Editing a nanobody against a Listeria phosphatase domain

The target is a phosphotyrosine protein phosphatase I domain-containing protein from Listeria: MNILLICTGNTCRSPMAEGILRKARPDVFVRSRGLSAKEGAPLSAEAERILRDEGLLFSHEAHQLRQEDLAWADKIFVMTAAQLALLRSIFPVEEKKFALISLEGKDIFDPFSGGEVEYRLAFDALRTAIYERFL

The starting binder is a nanobody: QVQLQESGGGLVQPGGSLRLSCAASGSISSLIFMGWYRQPPGKQREWVATIFSNGFIEYADSVKGRFAISRDNAKNTVYLQMNDLKPEDTAVYYCNAAGDSEQSWGQGTQVTVSS

Modelled complex:
Amino acid sequence: MNILLICTGNTCRSPMAEGILRKARPDVFVRSRGLSAKEGAPLSAEAERILRDEGLLFSHEAHQLRQEDLAWADKIFVMTAAQLALLRSIFPVEEKKFALISLEGKDIFDPFSGGEVEYRLAFDALRTAIYERFL
Amino acid sequence: QVQLQESGGGLVQPGGSLRLSCAASGSISSLIFMGWYRQPPGKQREWVATIFSNGFIEYADSVKGRFAISRDNAKNTVYLQMNDLKPEDTAVYYCNAAGDSEQSWGQGTQVTVSS
């Protein structure tokens, strides 16, 4: 099963989610991408620190979402309702592949411009959402 | 909140051109994308074009090569240049803008392509 995870920049939420999911489900193939990524950008320092401390760190660079990623994916998970609505509008053929990562339908807020507390809250929300969905 | 003001709609003959504008105001620093949708008569609203904060642009297949989206960051305004207009481009055109957690819509501007 091929899982695609999408956030805005691909340096915070989606790589943290990728690290969590790779550990929780080593039997699936996981990619993460950004809606508005700076190609090649490294993990944010806070995301890297959390992934390292949790034993989830992996080699990652930011990549912009492309149509070949959508074709590769069996299921596509996004962080917010706004992202979901945009992607379903832009890519109507893949509409049924898209869902919020949260089964409760809650947004995973962008920790950008926040500190360690905001990043920890985002990480914990992602871990809860991924565990509920995949375990 | 973000407020959006569209302008530039009107009546044009087939083959003609129009330029739509969408000025954004309010809490615009968190916007990730702005774009255009349209609602043809009797049909559901459909996506036309999007410009992302990193400058990446996507178009619907039906408008590629004829429409061009652009942005003036100094004016917080997004434009849709529509060339080689066809009767099937007739619709109410809506500006859309979104941040991470919310979306805003304009009131719409009518474009009519008719001989």

The site includes the target's helix residues R13, A82, Q83, L86, S89 and I90, and loop residues such as T8, L35 to A37, Q64 to R66, T80, F91 and D110. Numbering runs sequentially along each chain rather than following an antibody scheme. All structures here are computed, and every binding outcome is a prediction drawn from them, not a measurement. Each mutant is made from, and compared with, the best design so far, called the baseline.

1. The binder's S53, in CDR2, hydrogen-bonds to target S36. Its D100, in CDR3, forms a salt bridge with target R13 and a backbone hydrogen bond to T80, close to the like-charged D110. Do S to T at position 53 and D to F at position 100 leave affinity intact? No, predicted affinity drops sharply, and the mutant cannot be placed reliably. Losing the salt bridge is a plausible cause, but either edit could be responsible.

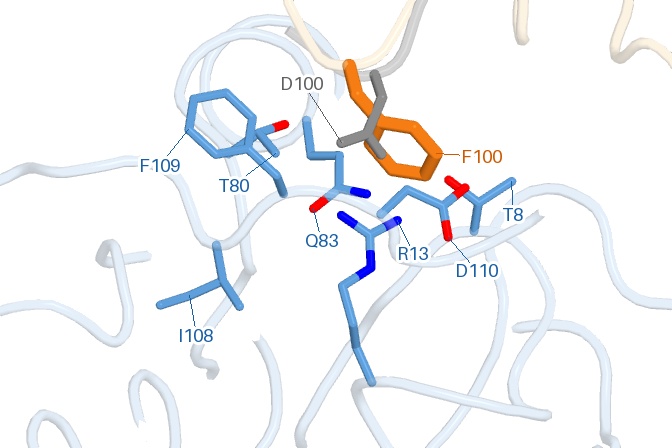
D to F at position 100, overlaid on the earlier design's pose near target R13, T80 and D110, with the old side chain gray, the new one orange and target residues blue. Here and below, any dashes link polar atoms that lie close in one sampled model; a bond that most other predictions lack is treated as absent in the text.

2. Binder D100 pairs with target R13, while E102, also in CDR3, only grazes target A82. Judge the mutant with D to Y at position 100 and E to D at position 102: does binding drop? Yes, predicted binding falls steeply, and the pose is uncertain. The edit at 102 keeps its charge at a marginal contact, so suspicion falls on position 100, though this pair cannot prove it.

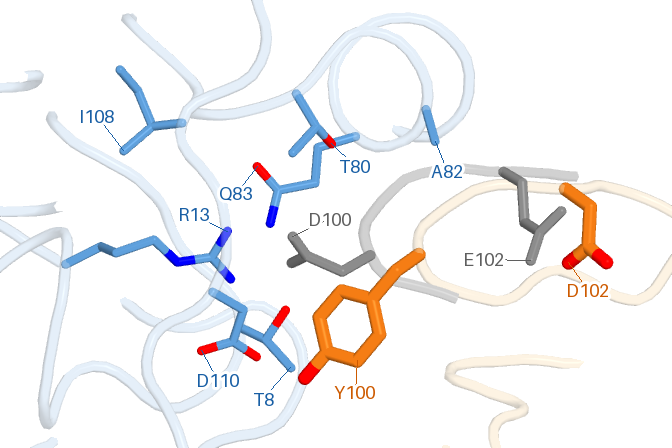
D to Y at position 100 and E to D at position 102, near target R13, T80 and A82.

3. In CDR1, binder I32 rests against target T8. Could you tell me whether I to L at position 32 improves affinity? No, predicted affinity drops a long way, with no dependable pose. The side chains are equally large and hydrophobic, so isoleucine's branching next to the backbone may be what suits this spot.

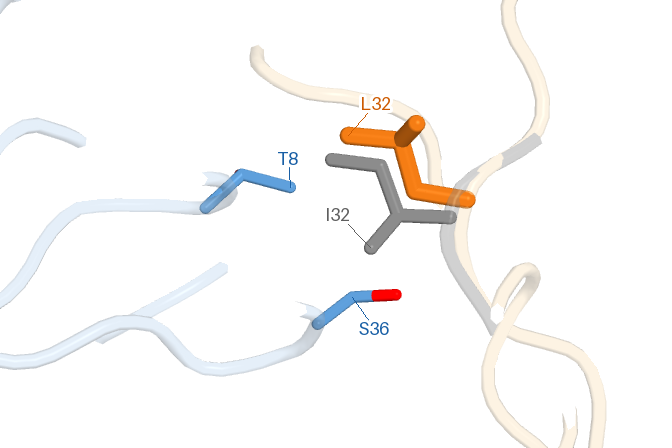
I to L at position 32, beside target T8 and S36.

4. The binder's F52, in CDR2, lies against target L35 and L86. Is the mutant with F to R at position 52 a stronger binder? No, it is predicted to be much weaker, and its placement is unclear. The leucines offer arginine no charge partner, so burying it there is probably costly.

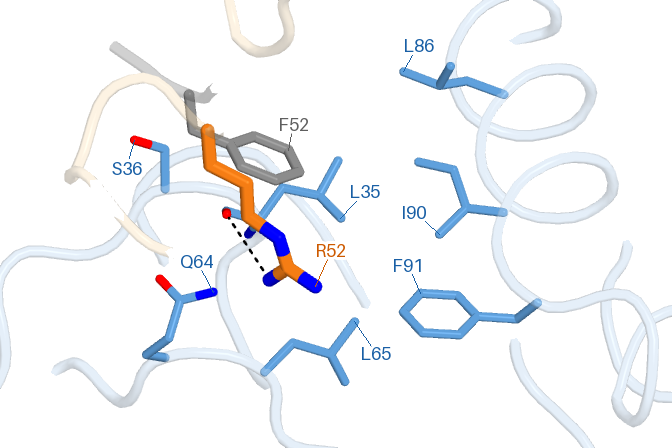
F to R at position 52, among target L35, L86, I90 and F91.

5. Binder S53 hydrogen-bonds to target S36, and binder D100 engages R13 and T80. Do S to Y at position 53 and D to V at position 100 raise binding? They don't; predicted binding is far lower, without a trustworthy pose. Tyrosine may crowd S36, and valine cannot form a salt bridge, but the two effects cannot be separated.

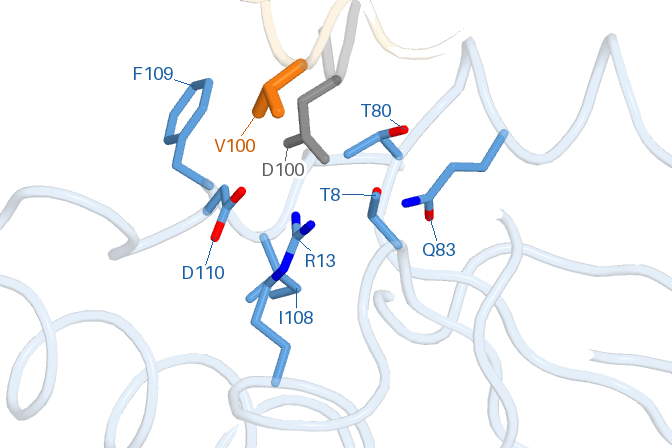
D to V at position 100, overlaid on the earlier design's pose near target R13, T80 and D110.

6. Binder N54, in CDR2, sits against target S36 and hydrogen-bonds to it through the backbone, with further bonds to Q64 and the backbone of A37. What does N to Y at position 54 do to complex formation? It is predicted to be disfavoured, and no clear pose emerges. A bulky ring probably cannot reproduce the bonds of the compact amide.

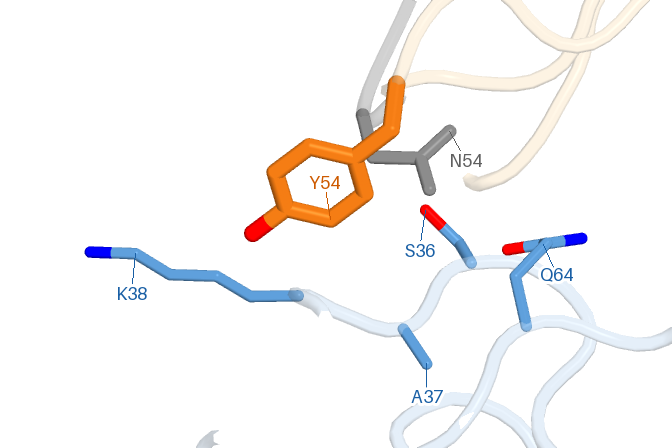
N to Y at position 54, near target S36, A37 and Q64.

7. Binder E102 only brushes target A82. Does E to R at position 102 leave affinity intact? Predicted affinity actually increases, and this mutant becomes the baseline. R102 makes no lasting contact, but binder F52 and E58 now meet target I90, and binder D100 bonds to the backbone of D110. The benefit looks indirect, perhaps from removing negative charge near the target's acidic D107 and D110.

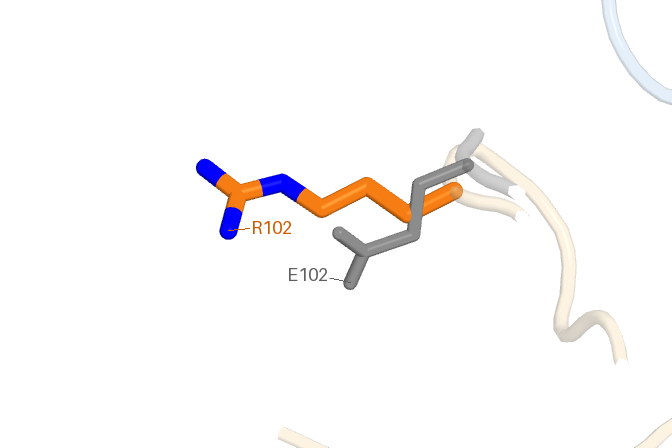
E to R at position 102, with no target residue close enough to draw.

8. Binder E58, in CDR2, now leans on target I90. Judge E to L at position 58: does binding drop? No, predicted binding climbs, and the edit joins the baseline. L58 touches both I90 and F91, although binder F52 loses target I90 and binder S101 loses target F109. Leucine likely suits this hydrophobic patch better than a carboxylate does.

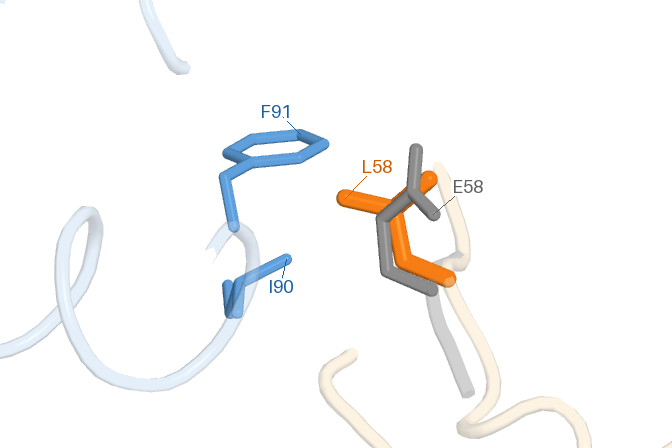
E to L at position 58, beside target I90 and F91.

9. Binder D100 retains its salt bridge to target R13 and its bond to T80, and also touches D110. Can you tell me whether D to S at position 100 improves affinity? No, predicted affinity falls heavily, and the pose becomes unreliable. Serine is small and polar but uncharged, which suggests that pairing with R13 outweighs any repulsion from D110.

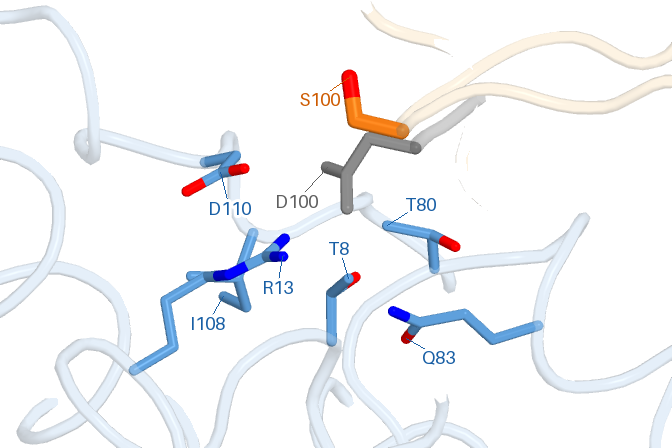
D to S at position 100, near target R13, T80 and D110.

10. Binder L58 covers target I90 and F91. Is the mutant with L to F at position 58 a stronger binder? No, it is predicted to be weaker, so leucine stays. F58 touches the same residues, so the contacts don't explain the loss; the rigid ring may simply fit less well.

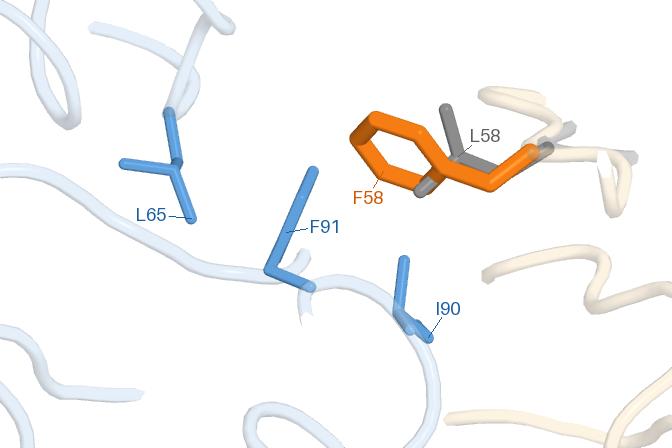
L to F at position 58, near target L65, I90 and F91.

11. Binder D100 lies among target R13, T80 and D110. Does D to Y at position 100, this time alone, raise binding? It doesn't; predicted binding is greatly lowered, with no credible pose. Tyrosine is damaging without any edit at 102 alongside it, presumably because its hydroxyl cannot stand in for a negative charge.

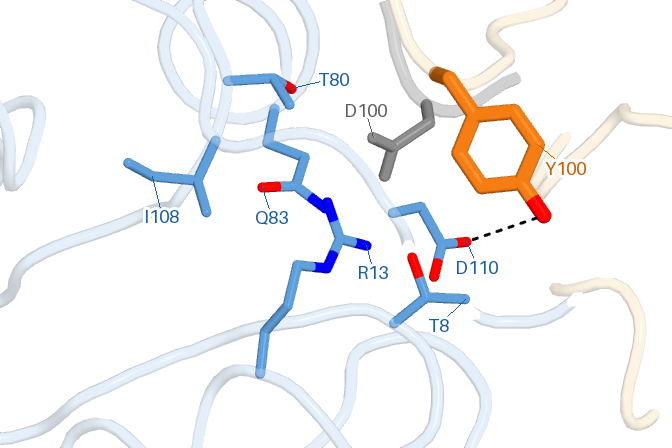
D to Y at position 100, near target R13, T80 and D110.

12. The baseline still has D100 paired with target R13. How does D to L at position 100 affect complex formation? It is predicted to be strongly disfavoured, and the binder's position is again uncertain. Leucine roughly matches aspartate in shape, which points once more to the missing charge.

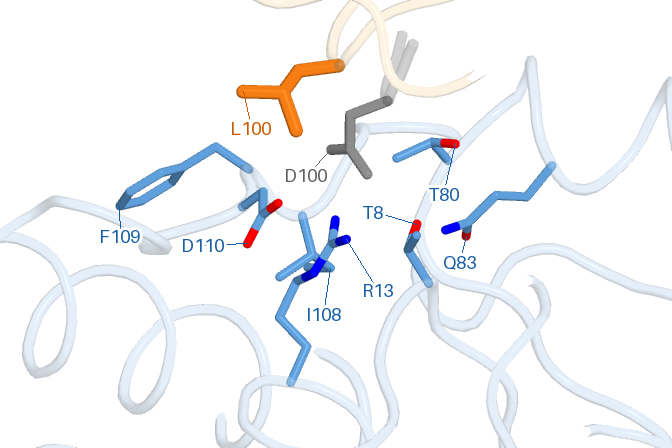
D to L at position 100, near target R13, T80 and D110.

13. Binder F33, in CDR1, presses on target L86, and binder F56, in CDR2, lies against target Q64. Do F to S at position 33 and F to Y at position 56 leave affinity intact? Predicted affinity in fact rises greatly, and both edits enter the baseline. S33 scarcely reaches L86, while Y56 spans Q64 and R66. Binder I32, T50 and A98 gain contacts with target L35, I90 and L86 respectively, while binder F52 loses L86 and binder L58 loses I90. The smaller serine may let the surfaces resettle, and tyrosine may suit its polar neighbours, but neither edit can be credited alone.

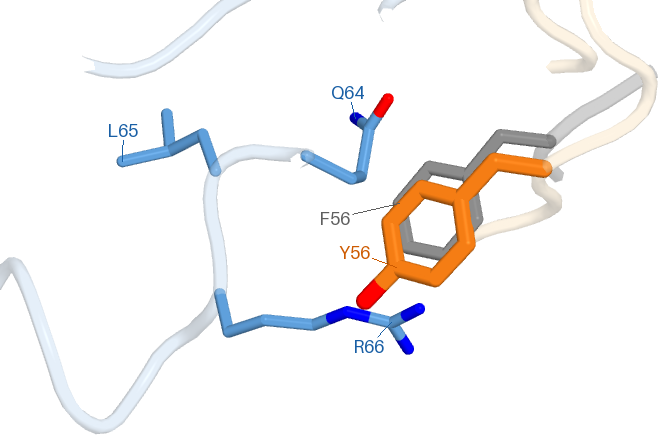
F to Y at position 56, beside target Q64, L65 and R66.

14. Binder M34, in CDR1, has no persistent contact with the target. Judge M to V at position 34: does binding drop? No, predicted binding holds about steady, and the baseline is unchanged. V34 also stays off the target, which probably explains the tolerance. Binder D100 and Q103 gain hydrogen bonds to target T8 and the A82 backbone, while binder W47 loses its contact with S89.

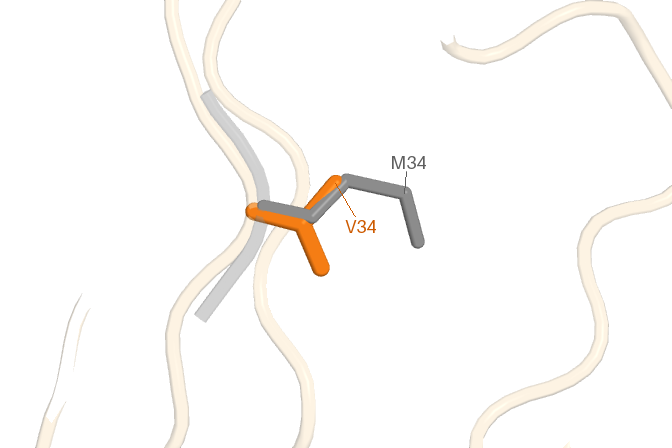
M to V at position 34, with no target residue close enough to draw.

15. In CDR3, binder S101 skims target A82 and D107, and binder R102 just reaches A82. Could you say whether S to M at position 101 and R to Y at position 102 improve affinity? No, predicted affinity is about the same, so neither is kept. M101 settles against target T80 and D107, Y102 still only grazes A82, and binder D100 gains a bond to T8. The added contacts bring no clear gain, and arginine appears not to be essential at 102.

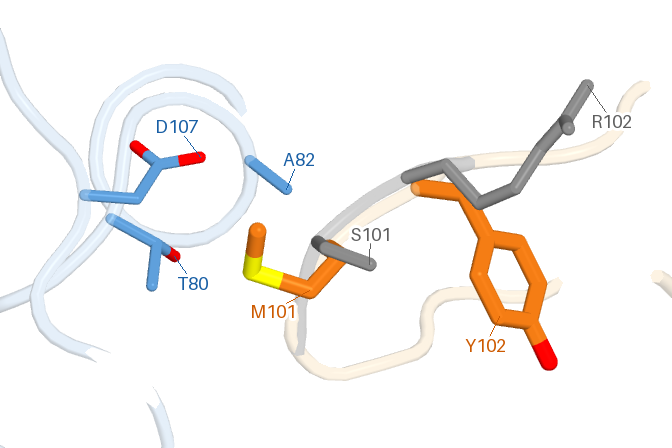
S to M at position 101 and R to Y at position 102, near target T80, A82 and D107.

The best design is mutant 13, which carries F to S at position 33, F to Y at position 56, E to L at position 58 and E to R at position 102. It has a confidently modelled interface and is predicted to bind far better than the start: QVQLQESGGGLVQPGGSLRLSCAASGSISSLISMGWYRQPPGKQREWVATIFSNGYILYADSVKGRFAISRDNAKNTVYLQMNDLKPEDTAVYYCNAAGDSRQSWGQGTQVTVSS

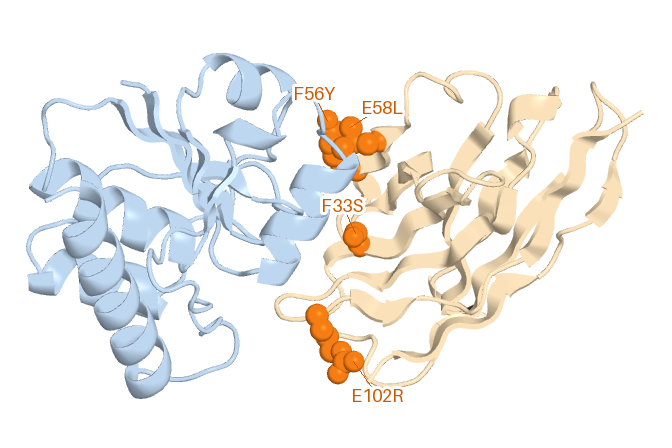
The final complex, with the target pale blue, the binder pale orange and the side chains that differ from the start as orange spheres.

What does this target want from a binder? The predictions favour aspartate at binder position 100, facing target R13; every mutant lacking it fares far worse. They favour I32 against target T8 and L35, a hydrophobic F52 against L35, and the compact, polar N54 bonding to S36, A37 and Q64. Binder S53 also bonds to S36, though it is never edited alone, and the unedited framework residues Y37 and W47 meet the helix at S89 and I90.

Around that core, the predictions favour leucine at 58 beside target F91, the small S33 together with Y56, and arginine over glutamate at 102. They argue against removing the charge at 100, adding one at 52, placing tyrosine at 54 or phenylalanine at 58, and even exchanging isoleucine for leucine at 32.